Side-chain preferences of a nanobody against a DUF1653 protein

A lone tryptophan stands among tyrosines, leucines and charged residues at a site of strands and loops on the target, a DUF1653 domain-containing protein from Acetobacteraceae. Every structure and every effect on binding described here comes from computation, not experiment.

Target sequence: MSEQTSQNATNEQTEHPRPGLYRHYKGGLYTVICVGQHSETEEWLVTYRSEALGSYWVRPLSMWQQSVNGVPRFAYIGEDEQKNRGV

Starting nanobody: QVQLVESGGGSVQAGGSLRLSCAASGVTVSTVDMGWFRQAPGKQREFVAAILRLGGSTYYADSVKGRFTITRDNAKNTMYLQMDSLKPEDTAVYYCNAILVISGEDAINYWGQGTQVTVSS

Residues are numbered sequentially along each chain, without an antibody scheme. At the start, all three binding loops (CDR1 to CDR3) and part of the framework touch the target. Each round edits the best design so far, called the reference, and is compared with it.

(1) The CDR3 edit N109D leaves predicted affinity about the same. Asparagine hydrogen-bonds to target R23 and the backbone of target K26, whereas aspartate forms a salt bridge with R23. The charge pair appears only to make up for the bonds it replaces, and the starting design remains the reference.

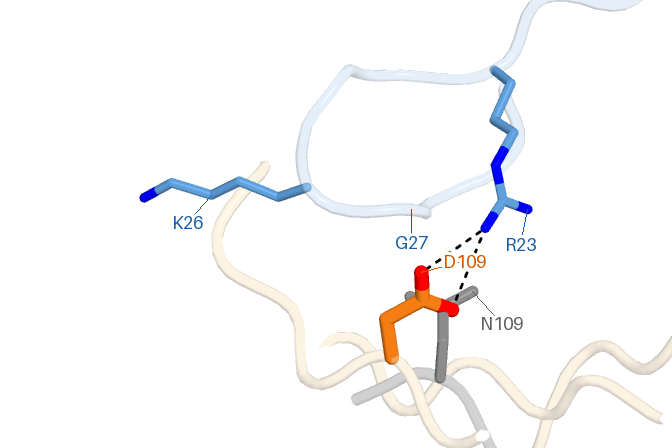
N109D beside target R23, K26 and G27, with the old side chain gray, the new one orange and target residues blue. Dashes in these pictures mark polar contacts in a single prediction; a bond that most other predictions lack is treated as absent in the text.

(2) With T58R in CDR2, predicted affinity is essentially unchanged. Threonine shares a backbone-to-backbone hydrogen bond with target E81, while arginine only grazes target D80 and E81. Despite these acidic neighbours, the added positive charge finds no salt bridge, and the edit is dropped.

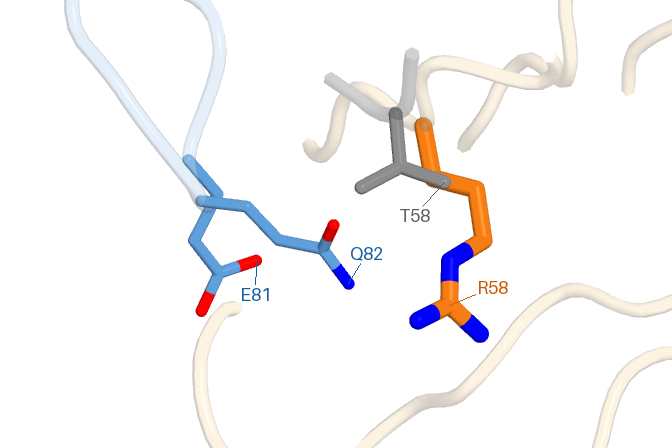
T58R near target E81 and Q82.

(3) Predicted affinity decreases sharply with D33G in CDR1. Aspartate rests against target L29 and E51, but the glycine variant cannot be placed reliably on the target. Lost packing or a more flexible loop could be responsible. D33 is retained.

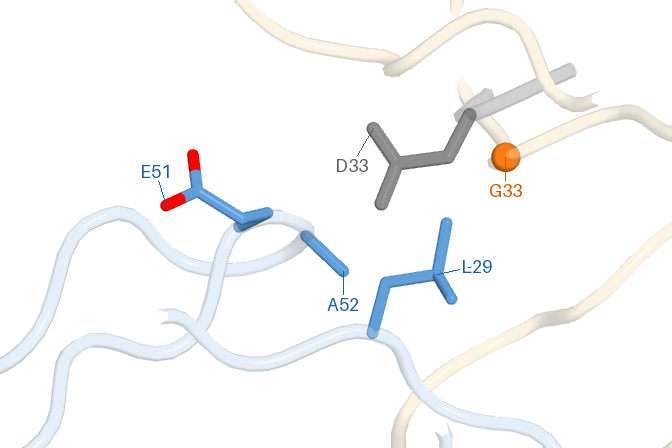
D33G with target L29, E51 and A52.

(4) Combining Y59H in CDR2 with I99V in CDR3 gives lower predicted affinity. In the reference, the tyrosine lies against target L21, E79 and D80, and the isoleucine against target L29. Both replacements are smaller and may cover less surface, but the variant's position is too uncertain to tell. This round cannot separate the edits, and neither is kept.

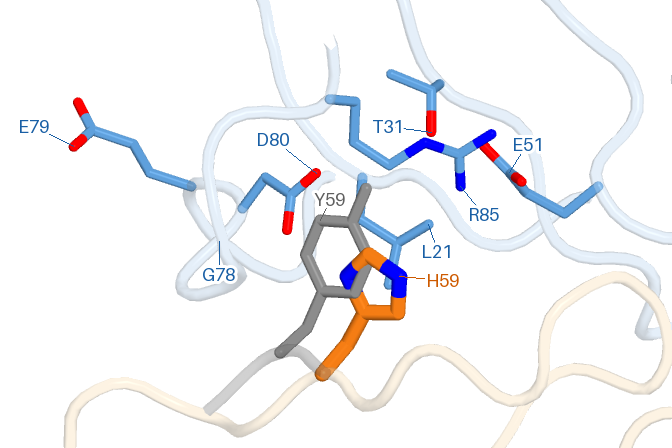
Y59H among target L21, E51, E79 and D80.

(5) Combining V101I with G104N, both in CDR3, gives higher predicted affinity. Isoleucine keeps valine's contacts with target A52 and L53. Glycine offers a backbone hydrogen bond to target Y30, whereas asparagine hydrogen-bonds to target Y48 and W57 and lies against the tryptophan. Binder E105 takes over the backbone bond to Y30 while losing its bond to target H24. Binder D33 trades target E51 for A52, and binder L54 meets target L53. The amide's new bonds are a plausible source of the gain, though this round isolates neither edit. Both enter the reference.

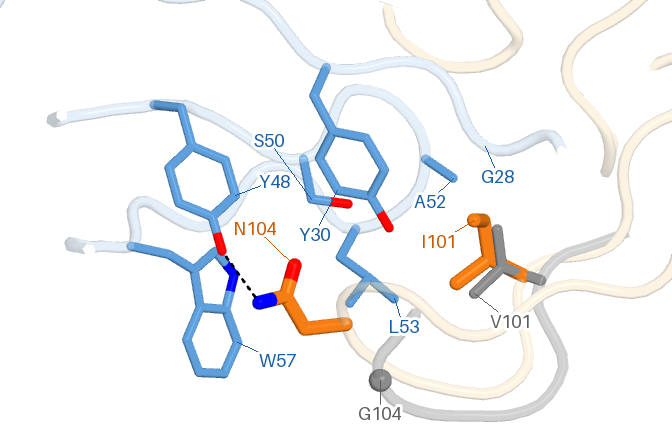
G104N and V101I with target Y30, Y48, A52, L53 and W57.

(6) Predicted affinity decreases with L52I in CDR2. Both isomers touch target E51, but binder N104 loses its hydrogen bond to target Y48. Branching closer to the backbone may shift the fit enough to disturb CDR3. Leucine stays.

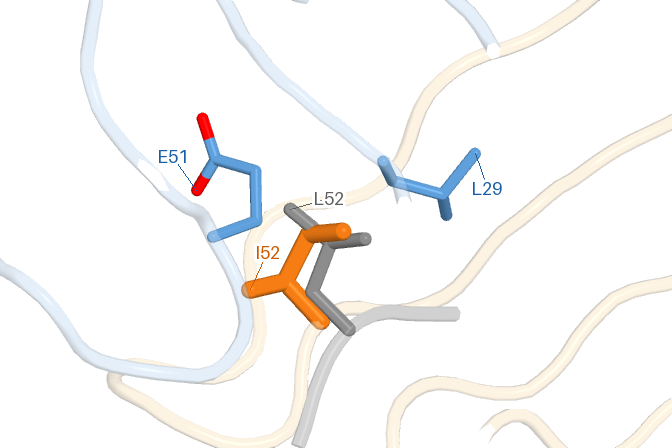
L52I beside target L29 and E51.

(7) After the paired CDR2 edits A50T and L54W, predicted affinity is lower. Alanine only brushes target L29, and leucine rests on target L53. The larger replacements may crowd the interface, but there is no dependable model of this complex, and neither can be blamed alone. Both are discarded.

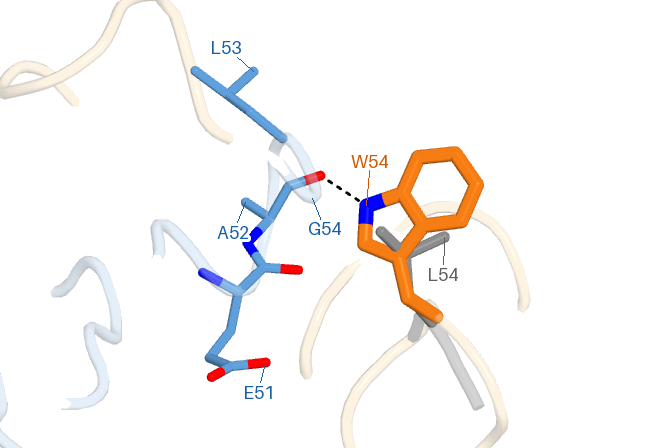
L54W near target E51, A52, L53 and G54.

(8) When Y59S in CDR2 accompanies E105T in CDR3, predicted affinity decreases. Serine exchanges tyrosine's packing against target L21, E79 and D80 for a hydrogen bond to the E79 backbone. Threonine touches target H24 and Y30 but lacks glutamate's salt bridge to target R59, its bond to Y48 and its contact with F74. The backbone bond to target Y30 passes to binder N104, which loses its bond to target Y48 and its packing against W57. Either shortened side chain could account for the decrease, and the reference stands.

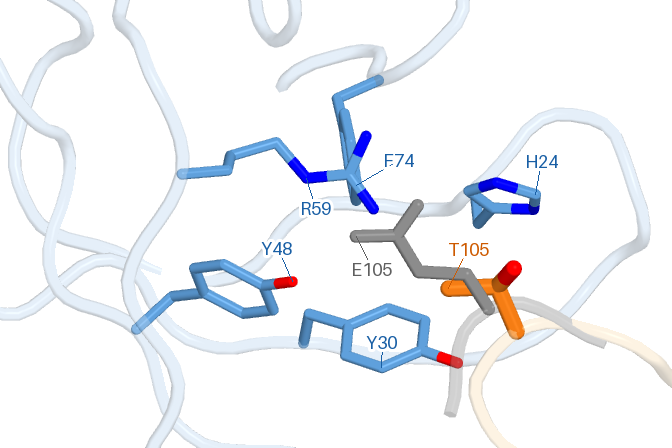
E105T among target H24, Y30, Y48, R59 and F74.

(9) With I99V alone in CDR3, predicted affinity increases. Isoleucine touches target G27 and L29, while valine touches only G27. Binder Y59, Y60 and N97 also lose contacts with target E79, E81 and R23, respectively, so the contacts do not explain the gain. Valine is carried forward. The result casts suspicion on Y59H in round 4, although the reference has since changed.

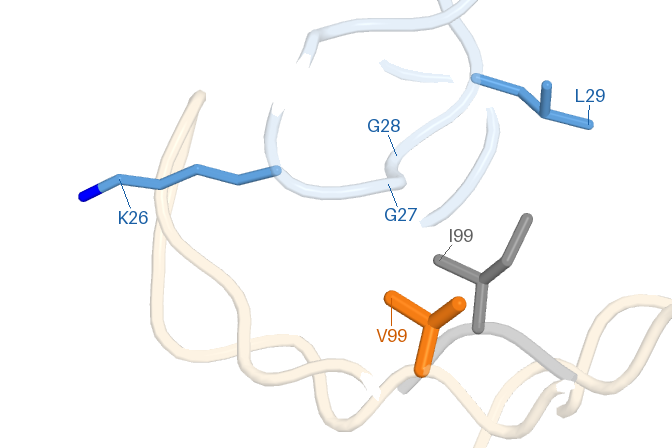
I99V alongside target K26, G27, G28 and L29.

(10) Predicted affinity is higher with N109T in CDR3. Threonine preserves the hydrogen bond to the backbone of target K26 and gives up the one to target R23. The aspartate of round 1 keeps the opposite partner without benefit, which suggests that a compact side chain able to donate a bond to the backbone suits this spot. T109 joins the reference.

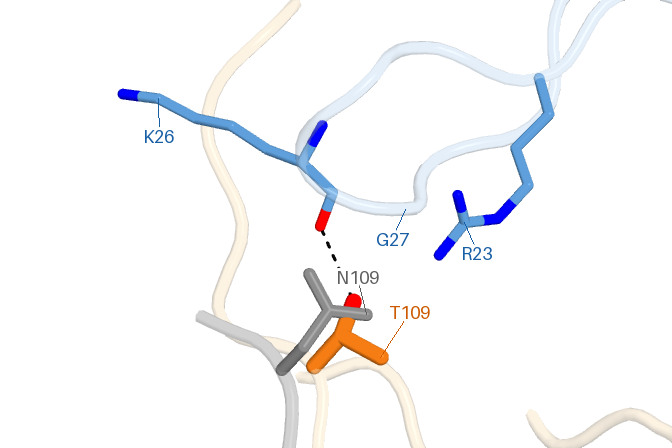
N109T beside target R23, K26 and G27.

(11) The CDR3 edit N104D brings a large decrease in predicted affinity. Aspartate still lies against target W57, but hydrogen-bonds to target Y30 in place of Y48 and W57. Binder E105 also loses its bond to Y48, and binder A107 leaves target K26. New contacts, from binder Y59 to target D80 and a salt bridge from E105 to target R73, do not compensate. The site probably favors a neutral hydrogen-bond donor over a negative charge next to E105. Asparagine stays.

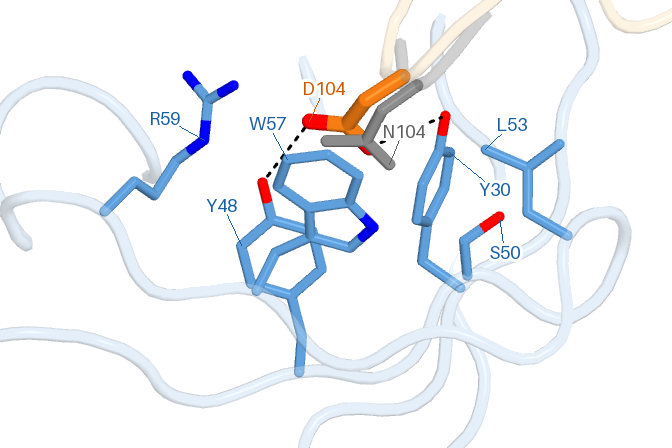
N104D with target Y30, Y48, W57 and R59.

(12) With R53Y in CDR2 and I101F in CDR3, predicted affinity is much lower. Arginine's faint contact with target A52 gives way to a tyrosine with no consistent partner. Phenylalanine touches target G28 and A52, where isoleucine touches A52 and L53. Binder N104 and E105 gain contacts with target Y30, but N104 loses its bond to target W57. The phenyl ring may displace the loop, though R53Y could also contribute. Neither edit is kept.

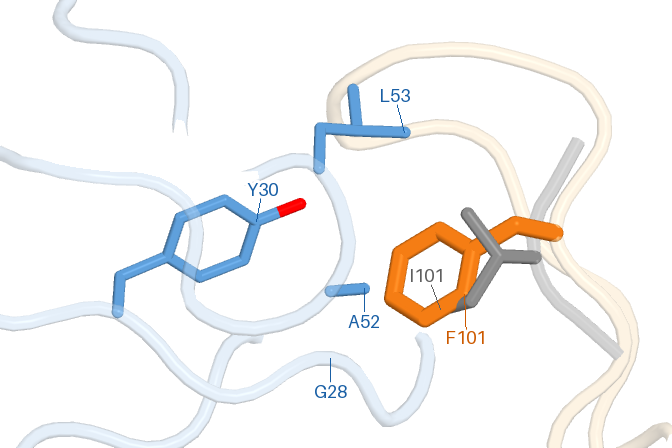
I101F among target G28, Y30, A52 and L53.

(13) Predicted affinity holds roughly steady with N97S in CDR3. Asparagine by now scarcely reaches target R23, and serine makes no lasting contact, so there is apparently little to lose. The reference keeps N97.

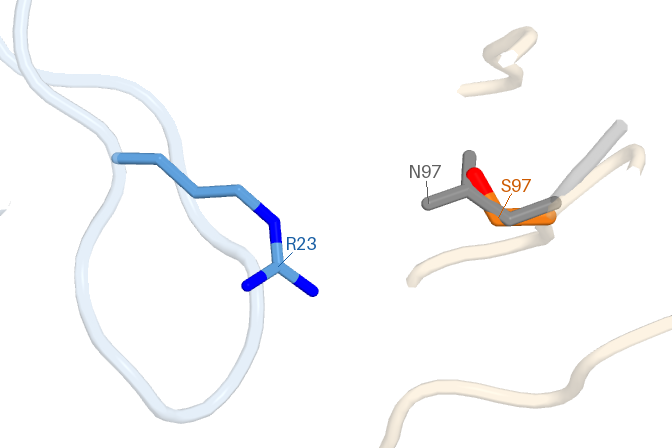
N97S near target R23.

(14) On making the CDR3 reversion N104G, predicted affinity decreases steeply. The hydrogen bonds to target Y48 and W57 disappear, and glycine merely skims target Y30, L53 and W57. Binder E105 loses its backbone bond to Y30 and binder A107 its contact with target K26, although binder D33 and R53 gain contacts with target A52. Because I101 remains, this round isolates the value of the asparagine, which is retained.

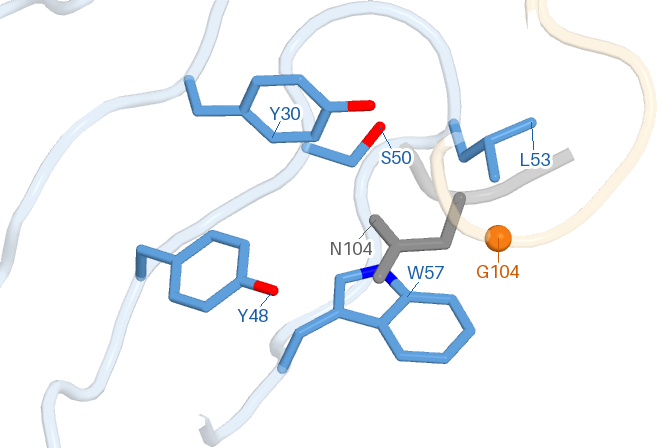
N104G with target Y30, Y48, L53 and W57.

(15) Predicted affinity is far lower with A107P in CDR3. Alanine sits against target K26, while the proline variant has no well-defined binding position. Proline restricts the backbone and removes its amide hydrogen, either of which could distort the loop. Alanine stays.

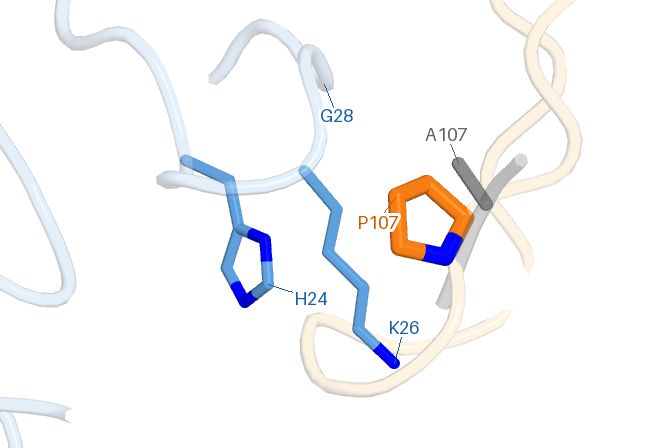
A107P near target H24, K26 and G28.

(16) The CDR3 edit V99W makes little difference to predicted affinity. Tryptophan extends valine's contact with target G27 to G28, and binder N97 regains its bond to target R23. However, binder A107 loses target K26, and binder D62 approaches the like-charged target E81. These changes may cancel, and the tolerance of so large a ring argues against size alone explaining round 9. Valine is kept.

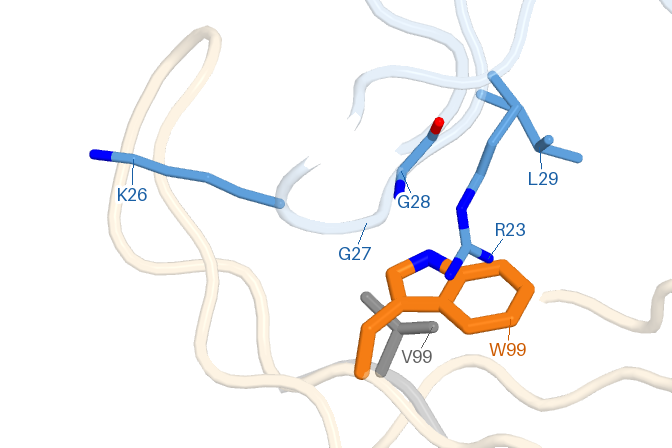
V99W alongside target R23, K26, G27, G28 and L29.

The best design is the reference established in round 10, carrying I99V, V101I, G104N and N109T, all in CDR3. Its predicted affinity is much higher than that of the starting nanobody, and its interface is modelled with moderate confidence.

Final nanobody: QVQLVESGGGSVQAGGSLRLSCAASGVTVSTVDMGWFRQAPGKQREFVAAILRLGGSTYYADSVKGRFTITRDNAKNTMYLQMDSLKPEDTAVYYCNAVLIISNEDAITYWGQGTQVTVSS

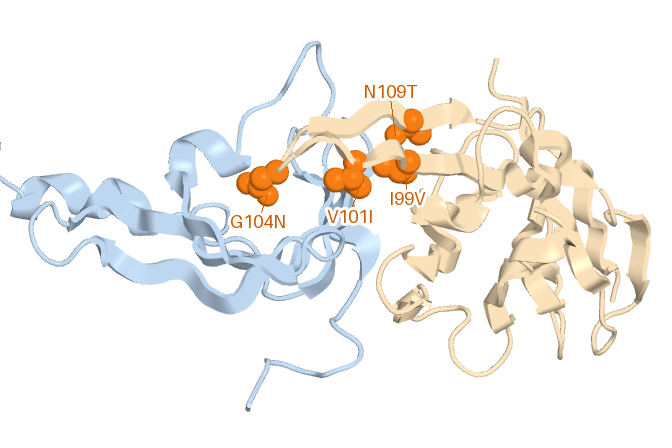
The final complex, with the target pale blue, the binder pale orange and side chains that differ from the start as orange spheres.

The predictions favor a binder whose CDR3 carries the interface. The clearest preference is for a neutral amide at binder position 104, bonding to target Y48 and W57. Beside it, the favored design has a glutamate at 105 that reaches target R59, and an aspartate at 106 and alanine at 107 that meet target K26. Threonine at 109 bonds to the K26 backbone. Valine is preferred to isoleucine at 99, where tryptophan is also tolerated, and an aliphatic residue at 101 covers target A52 and L53.

Outside CDR3, the predictions favor keeping binder D33, L52 and Y59, while framework F37 and F47 supply untested contacts with target R23 and I77. The evidence for binder positions 59, 101 and 105 comes only from paired edits and is less certain. The predictions most clearly disfavor glycine at 33 or 104, aspartate at 104, proline at 107, and aromatic rings introduced together at 53 and 101.